Changing a nanobody against succinate dehydrogenase assembly factor 2

The target was succinate dehydrogenase assembly factor 2 from Candidatus Legionella polyplacis: MINSILSKRYRKIKWRCRRGILELDLIFRKFVNNNISLLSNKQLFFFEILINYDDQVLFDWFMGYKFPSDKNIQNIIETININNFIYK

The starting binder was a nanobody with this sequence: QVQLAESGGGLVQPGGSLRLSCSASGGNPNFYFMGWYRQAPGKQRELVASIGRSSSRYTNYADSVKGRFTISRDNVEKRVYLEMNNLKPEDTAVYYCNAKIALREYWGQGTQVTVSS

This is the structural model for those sequences.
Amino acid sequence: MINSILSKRYRKIKWRCRRGILELDLIFRKFVNNNISLLSNKQLFFFEILINYDDQVLFDWFMGYKFPSDKNIQNIIETININNFIYK
Amino acid sequence: QVQLAESGGGLVQPGGSLRLSCSASGGNPNFYFMGWYRQAPGKQRELVASIGRSSSRYTNYADSVKGRFTISRDNVEKRVYLEMNNLKPEDTAVYYCNAKIALREYWGQGTQVTVSS
């Protein structure tokens, strides 16, 4: 894997993780800062899809008020919640 | 606003059993984690057991309760349970329900468990 390509991909992800809802901004920032280099290729692919959704959709999913139909999107949301609470 | 309410505490003899229950009200998000902590007088609050939203995935127990306590949850009713068997005097504490989702963490008011002859 070429370091400059991965570096550009991570910068794009970090930019897209900036959100208009403060709680989403904090959720994504904590997760990316601690975990982005630890994601599998599959996890990273679905994370990139996830961050393209609108803030209200994401907020409802992260708060558990609604659920995405795509199992892979459900899985990356679960990964984010787990990592933001469990890691030591 | 979310509120957690514990029930099932009480006085029990050593070797006895109790079942704690915790219910969520006020919005009832589908918490990623639910669990139980306990605090004895003069001690720090400690994790007793926690359980993830998926079935038995991410279930953890304190070493001191493994094999004696069992955590479970009902995702439909938004409840978490703690089956406590073979209770010992050192299990005496206030037991607190805990639930987590997103960056939010919620606590119940606590229920007293006393294990004494």
């Amino acid at each position: 894997m070429i370091n400059s390509i991965l570096s550009k991909r991570y910068r794009k992800i970090k930019w897209r993780c900036r959100r208009g809802i403060l709680e989403l901004d904090l959720i994504f920032r904590k997760f990316v800062n601690n975990n982005i280099s630890l994601l599998s290729n599959k996890q990273l692919f679905f994370f990139e899809i996830l961050i393209n959704y609108d803030d209200q959709v994401l907020f409802d999913w992260f708060m558990g008020y609604k659920f995405p139909s795509d199992k892979n999107i459900q899985n990356i949301i679960e990964t984010i919640n787990i990592n933001n609470f469990i890691y030591k | 606003q979310v509120q957690l309410a514990e029930s099932g505490g009480g006085l029990v003899q050593p070797g006895g059993s109790l079942r704690l229950s915790c219910s969520a009200s006020g919005g009832n998000p589908n918490f990623y984690f639910m669990g139980w902590y306990r605090q004895a007088p003069g001690k720090q609050r400690e994790l007793v057991a926690s359980i993830g939203r998926s079935s038995s995935r991410y279930t953890n127990y304190a070493d001191s309760v493994k094999g004696r306590f069992t955590i479970s949850r009902d995702n439909v009713e938004k409840r978490v349970y703690l089956e406590m068997n073979n209770l010992k005097p050192e299990d005496t504490a206030v037991y607190y329900c805990n639930a987590k989702i997103a960056l939010r963490e919620y606590w119940g008011q606590g229920t007293q468990v006393t294990v004494s002859s």

The site combined helical surfaces of the target (E23 to K30, F59 to M63 and I77 to I86) with loop residues including G64, Y65 and F67. Much of it was hydrophobic, with polar groups such as E23, E78 and N81 mixed in. Residues are numbered sequentially along each chain, without an antibody numbering scheme. All structures and outcomes here were computed, and none was measured.

At the start, the binder's CDR1 loop laid N30, Y32 and F33 on the target, CDR2 contributed S54 and Y58, and CDR3 made contact from K100 through R104. Each design was made from the best one so far, called the baseline, and compared with it.

The first design combined N30→S, Y32→E and I101→Y, and the bottom line was much poorer predicted binding. In the baseline, binder N30 rested on target F67, Y32 on target I77, E78 and N81, and I101 on target F62 and M63. The variant had no reliable placement. Putting a negative charge near target E78 or a bulky ring at binder position 101 could each have hurt, but their effects could not be separated.

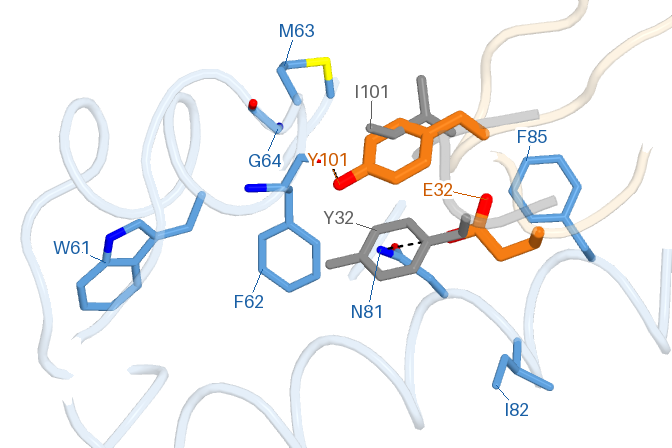
Binder changes I101→Y and Y32→E near target F62, M63 and N81, with old side chains gray, new ones orange and target residues blue. Dashes in these pictures mark polar contacts in a single prediction; the description keeps to bonds found in a majority of the models.

With L103→Y in CDR3, the binder was expected to bind worse. The leucine had packed against target L26 and I27, an aliphatic patch well matched to its own chemistry. No dependable pose emerged with tyrosine, whose longer, rigid ring and polar tip may have fitted that patch poorly.

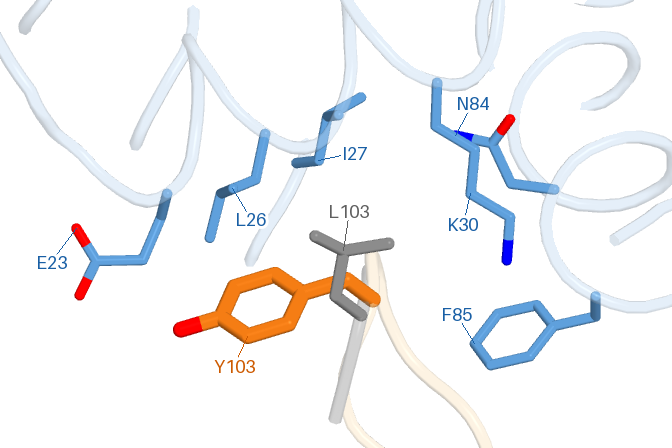
Binder L103→Y beside target L26, I27 and K30.

For I101→A, predicted affinity was far lower than the baseline's. Alanine keeps only a methyl group where isoleucine had reached target F62 and M63. The variant's position on the target was uncertain, but the result suggested that this CDR3 residue had to supply some hydrophobic bulk.

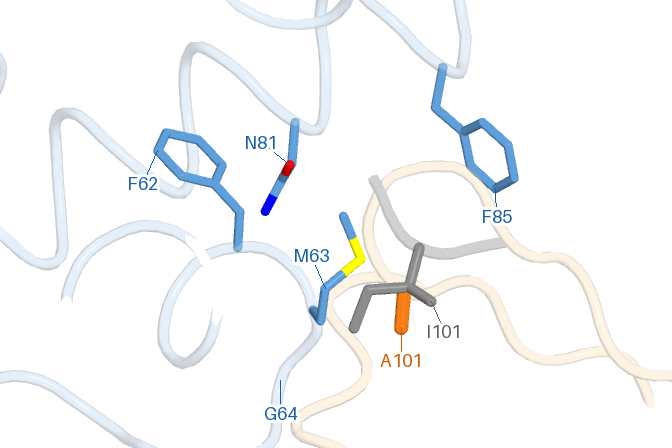
Binder I101→A near target F62 and M63.

Following F33→I, R53→W and R104→G, the binder was predicted to bind about as strongly as before. In CDR2, binder R53 had only grazed target F67, whereas tryptophan packed on F67, Q74 and E78 and made a backbone hydrogen bond to E78. Binder I33 kept target I82 but let go of F85, and G104 gave up the arginine's salt bridge to target E23 and its packing on M63. Elsewhere, CDR1 gained hydrogen bonds to the target backbone while binder I101 lost its packing. Gains and losses may have cancelled, and the starting design remained the baseline.

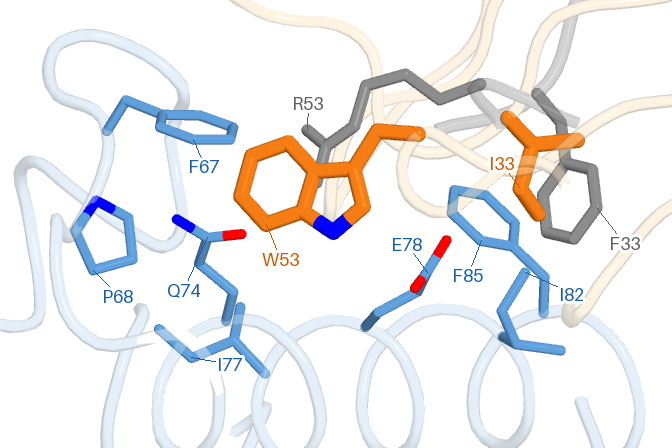
Binder R53→W and F33→I with target F67, Q74, E78, I82 and F85.

With I101→T, the modelled grip on the target loosened greatly, and no trustworthy pose was found. Threonine branches near the backbone as isoleucine does, but it is smaller and carries a hydroxyl. Burying that polar group against target F62 and M63 would plausibly be costly.

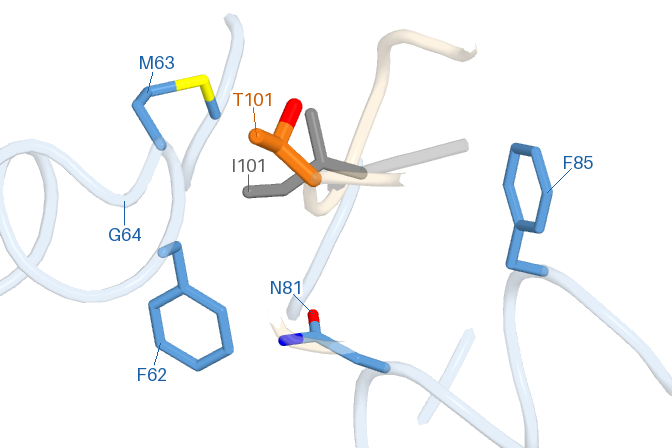
Binder I101→T near target F62, M63 and G64.

The predicted affinity conferred by N30→W, F33→W and I101→M trailed the baseline's. Large rings replaced the binder residues lying on target F67 and on I82 and F85, while a flexible, unbranched chain replaced the isoleucine on F62 and M63. All were hydrophobic, so greasiness alone was apparently not enough. Without a credible pose, no single change could be blamed.

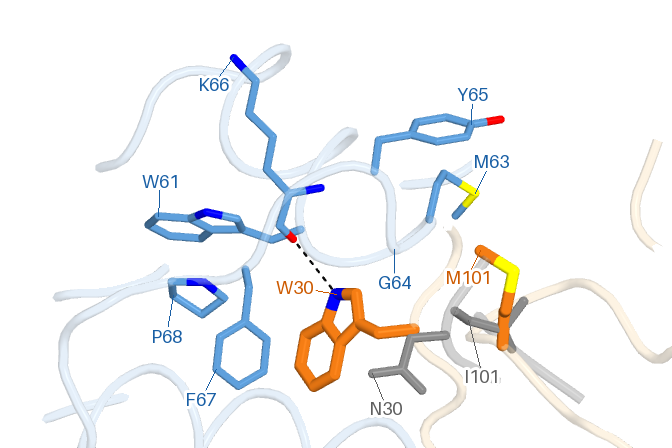
Binder N30→W and I101→M near target M63, G64 and F67.

For Y32→K, A102→V and L103→V, the upshot was much weaker predicted binding, with the placement unresolved. The design removed the binder's ring from target I77, E78 and N81 and shortened the side chain on target L26 and I27. It also added bulk at binder position 102, whose backbone had hydrogen-bonded to target N81. Lost packing, crowding or both could have been responsible.

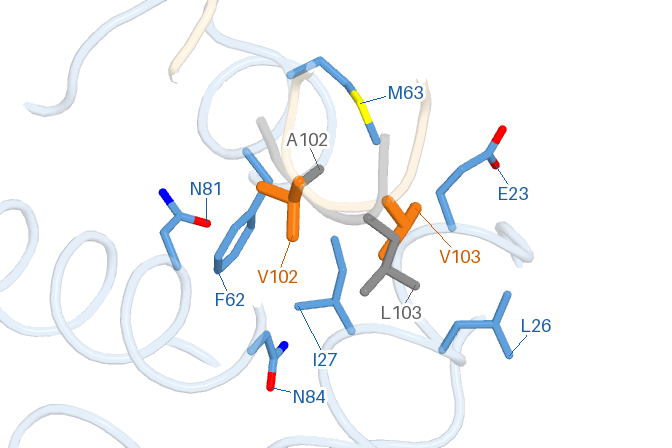
Binder L103→V and A102→V with target L26, I27, F62 and N81.

Given F33→E, the binder was expected to bind less well. Its phenylalanine had covered target I82 and F85, and the glutamate variant could not be positioned with confidence. A carboxylate likely suited this spot badly, since it would have to shed water against side chains that offer no polar partner.

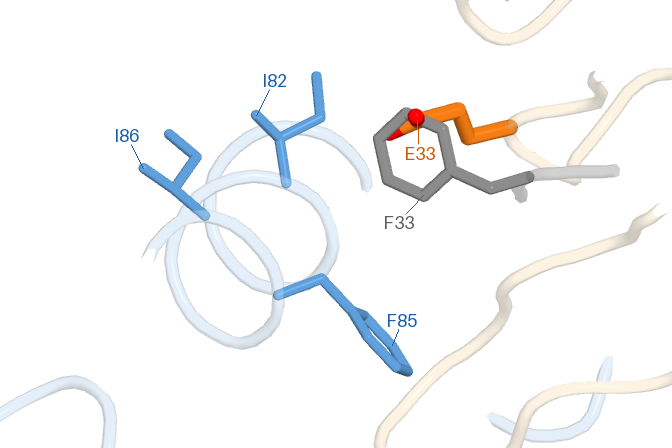
Binder F33→E facing target I82, F85 and I86.

For I101→V, predicted affinity was higher than the baseline's. Valine kept the contact with target M63 and dropped the one with F62. Meanwhile, binder N30 and Y32 gained hydrogen bonds to the backbone of target G64 and W61, and binder R53 made a backbone hydrogen bond to target E78. A slightly smaller side chain may have let the neighbouring loops settle closer, while retaining the bulk that alanine lacked and avoiding threonine's hydroxyl. This design became the baseline.

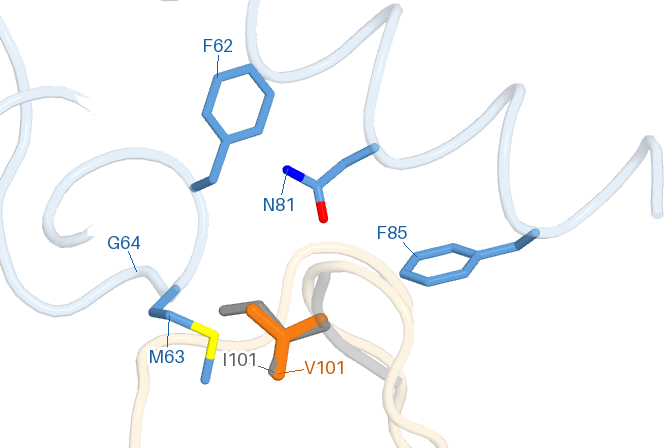
Binder I101→V beside target F62 and M63.

After N30→G, K100→Q and V101→I, the binder was modelled as binding more weakly. Binder N30 had packed on target G64 and F67 and hydrogen-bonded to G64, whereas glycine merely brushed them. Binder Q100 lay on target F85 as lysine had, and I101 touched target F62, M63 and G64. Undoing the valine change probably cost something despite that wider contact, and the lost hydrogen bonds may have added to it. Valine stayed in the baseline.

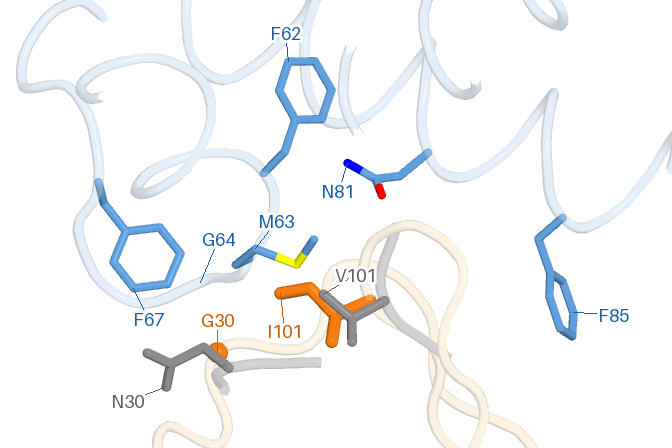
Binder V101→I and N30→G with target F62, M63, G64 and F67.

With A102→R, the predicted grip slackened sharply. The binder's alanine had engaged target N81 through its backbone, which implied a close approach with little room for a side chain. A long, charged arginine may have prevented that approach, though there was no reliable pose to confirm it.

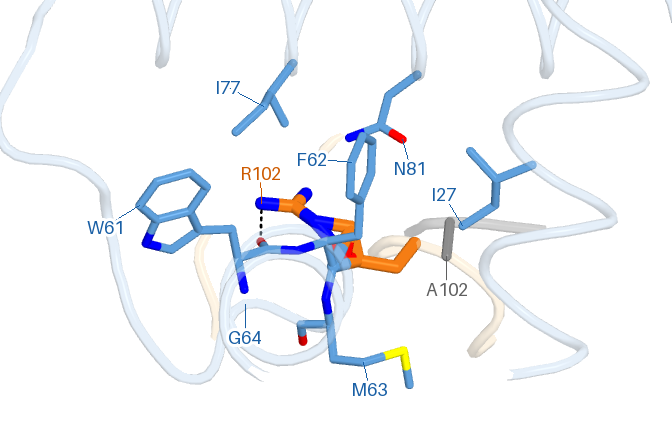
Binder A102→R among target I27, F62, M63 and N81.

The computed affinity with P29→I in CDR1 roughly equalled the baseline's. Proline had packed on target Y65, while isoleucine found no lasting contact and the pose shifted. Binder N30 lost its hold on target G64, but binder F31 moved onto G64 and F67, and binder R53 formed a salt bridge with target E78. One set of contacts seemed to substitute for another, and the change was not kept.

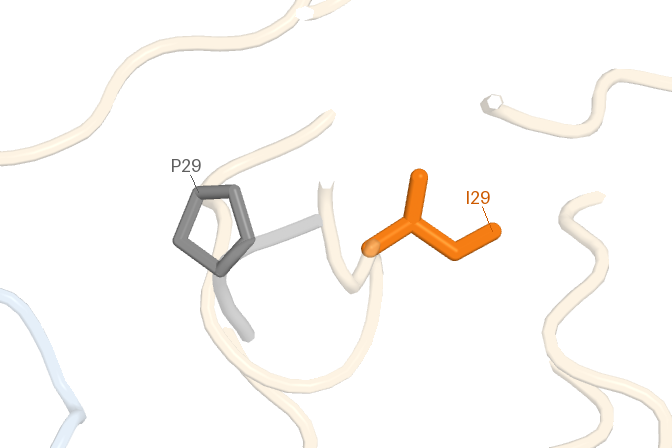
Binder P29→I, with the old binder laid onto the new pose and no target residue near enough to draw.

The verdict on F33→Y was greatly improved predicted binding. Both rings packed on target I82, and the contact gained was elsewhere, a hydrogen bond from binder Y58 to target N83. Tyrosine preserves the hydrophobic ring that glutamate lacked and adds a hydroxyl at its edge, which may have nudged its surroundings. The contacts did not fully explain so large a gain. The new baseline carried Y33 and V101.

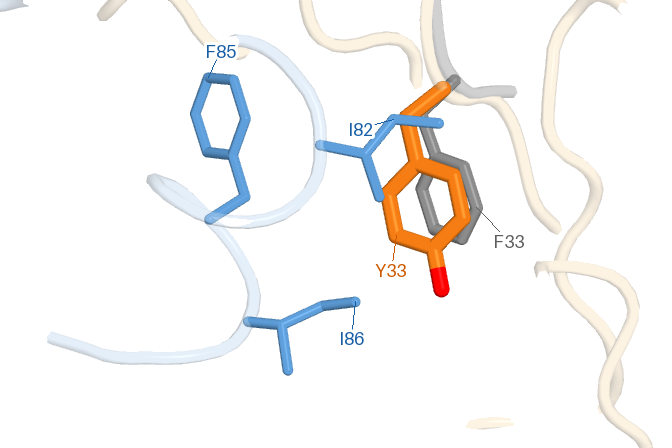
Binder F33→Y beside target I82, F85 and I86.

With A102→G, the binder was expected to bind about equally well. Glycine kept the backbone hydrogen bond to target N81 and added one to the backbone of target F62. Binder Y33 also reached target I86, and binder R57 hydrogen-bonded to target T79. The extra flexibility of glycine may have offset these gains, and the baseline kept alanine.

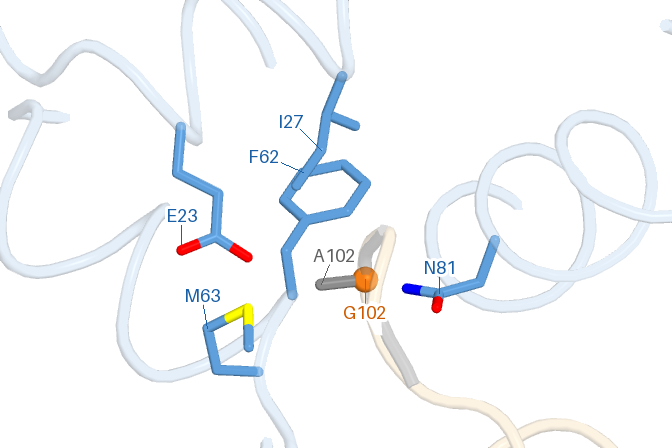
Binder A102→G near target F62, M63 and N81.

For Y33→I, predicted affinity was lower than the baseline's. Isoleucine touched target F85 as well as I82, and binder Y58 gained packing on target E78 but lost its hydrogen bond to N83. That bond had appeared with Y33, so its loss may have mattered more than the added packing. The change was not adopted.

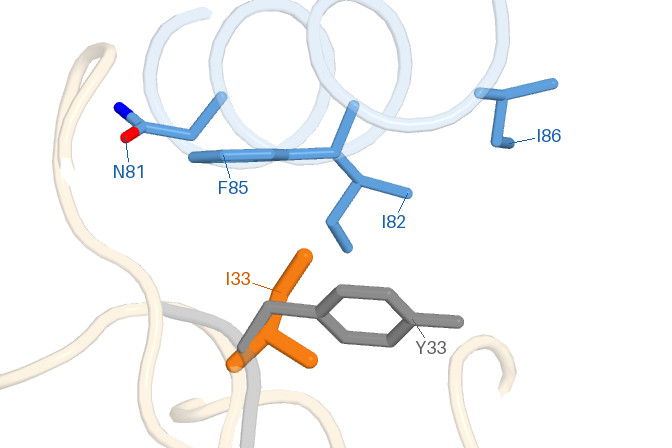
Binder Y33→I against target I82 and F85.

Following Y33→I, K100→G and A102→G together, the binder was predicted to bind more strongly. Binder I33 now spanned target I82, F85 and I86, and G102 hydrogen-bonded to target F62 and N81, although binder Y58 again lost its bond to N83. Binder G100 hardly touched target F85, where lysine had packed, but binder N98 and E105 closed onto that ring. Alone, Y33→I had been unfavorable and A102→G neutral, so removing the lysine may have made room for better packing. K100→G was never tried alone, however, and the credit belonged to the combination, which became the baseline.

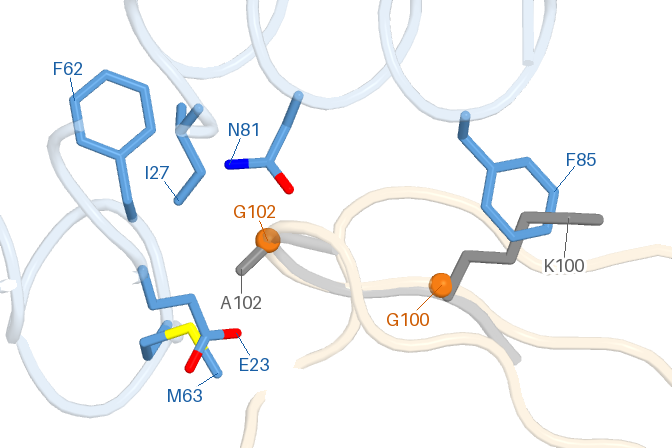
Binder A102→G and K100→G with target F62, N81 and F85.

With R57→G in CDR2, the modelled grip neither tightened nor loosened appreciably. Arginine had only skimmed target T79, and glycine made no persistent contact. Neighbouring binder Y58 exchanged its contacts with target E78 and T79 for packing on I86. The arginine seemed to contribute little, and the baseline stood.

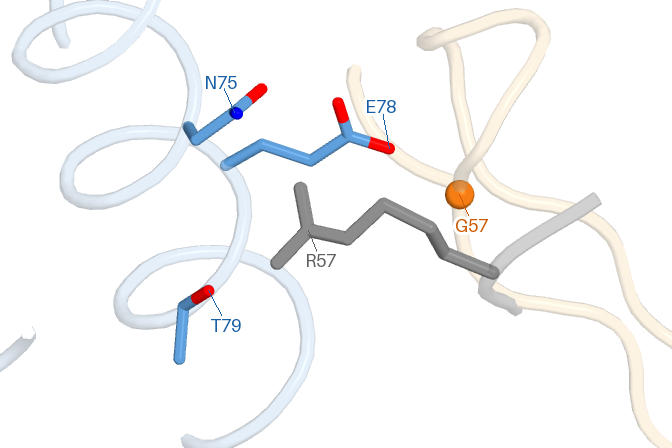
Binder R57→G near target N75, E78 and T79.

The best design overall therefore differed from the start by F33→I, K100→G, I101→V and A102→G. It had a confidently modelled interface and was predicted to bind far better than the starting nanobody.

Its sequence was: QVQLAESGGGLVQPGGSLRLSCSASGGNPNFYIMGWYRQAPGKQRELVASIGRSSSRYTNYADSVKGRFTISRDNVEKRVYLEMNNLKPEDTAVYYCNAGVGLREYWGQGTQVTVSS

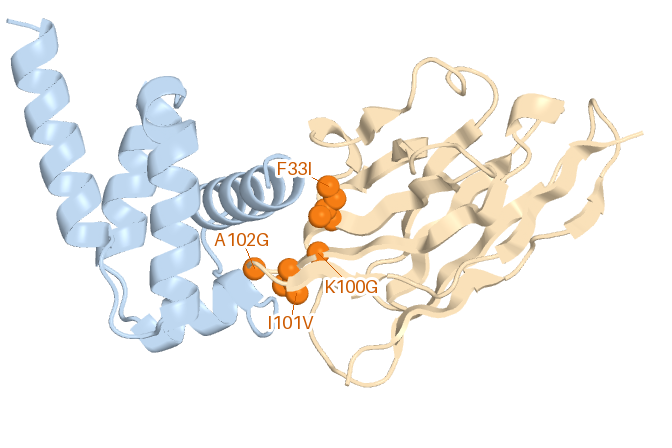
The final complex, with the target pale blue, the binder pale orange and side chains that differ from the start as orange spheres.

For this target, the predictions favored a compact CDR3 with well-sized hydrophobic residues. That meant valine at binder position 101 against target M63, alanine or glycine at 102 with its backbone near target N81, and leucine at 103 on target L26 and I27. Binder position 33 called for a largely hydrophobic side chain over target I82: tyrosine with K100 and A102 in place, or isoleucine alongside glycines at both positions, where it also covered target F85 and I86.

Around that core, the best model kept binder N30 and Y32 bonded to the target backbone at G64 and W61, and binder R53, S54 and Y58 around target E78. Binder R104 and E105 paired with target E23 and K88. None of these was tested alone, so their individual worth remained uncertain. The predictions argued against alanine or threonine at binder position 101, arginine at 102, tyrosine at 103 and glutamate at 33. They favored a close fit over sheer side-chain size or a longer list of contacts.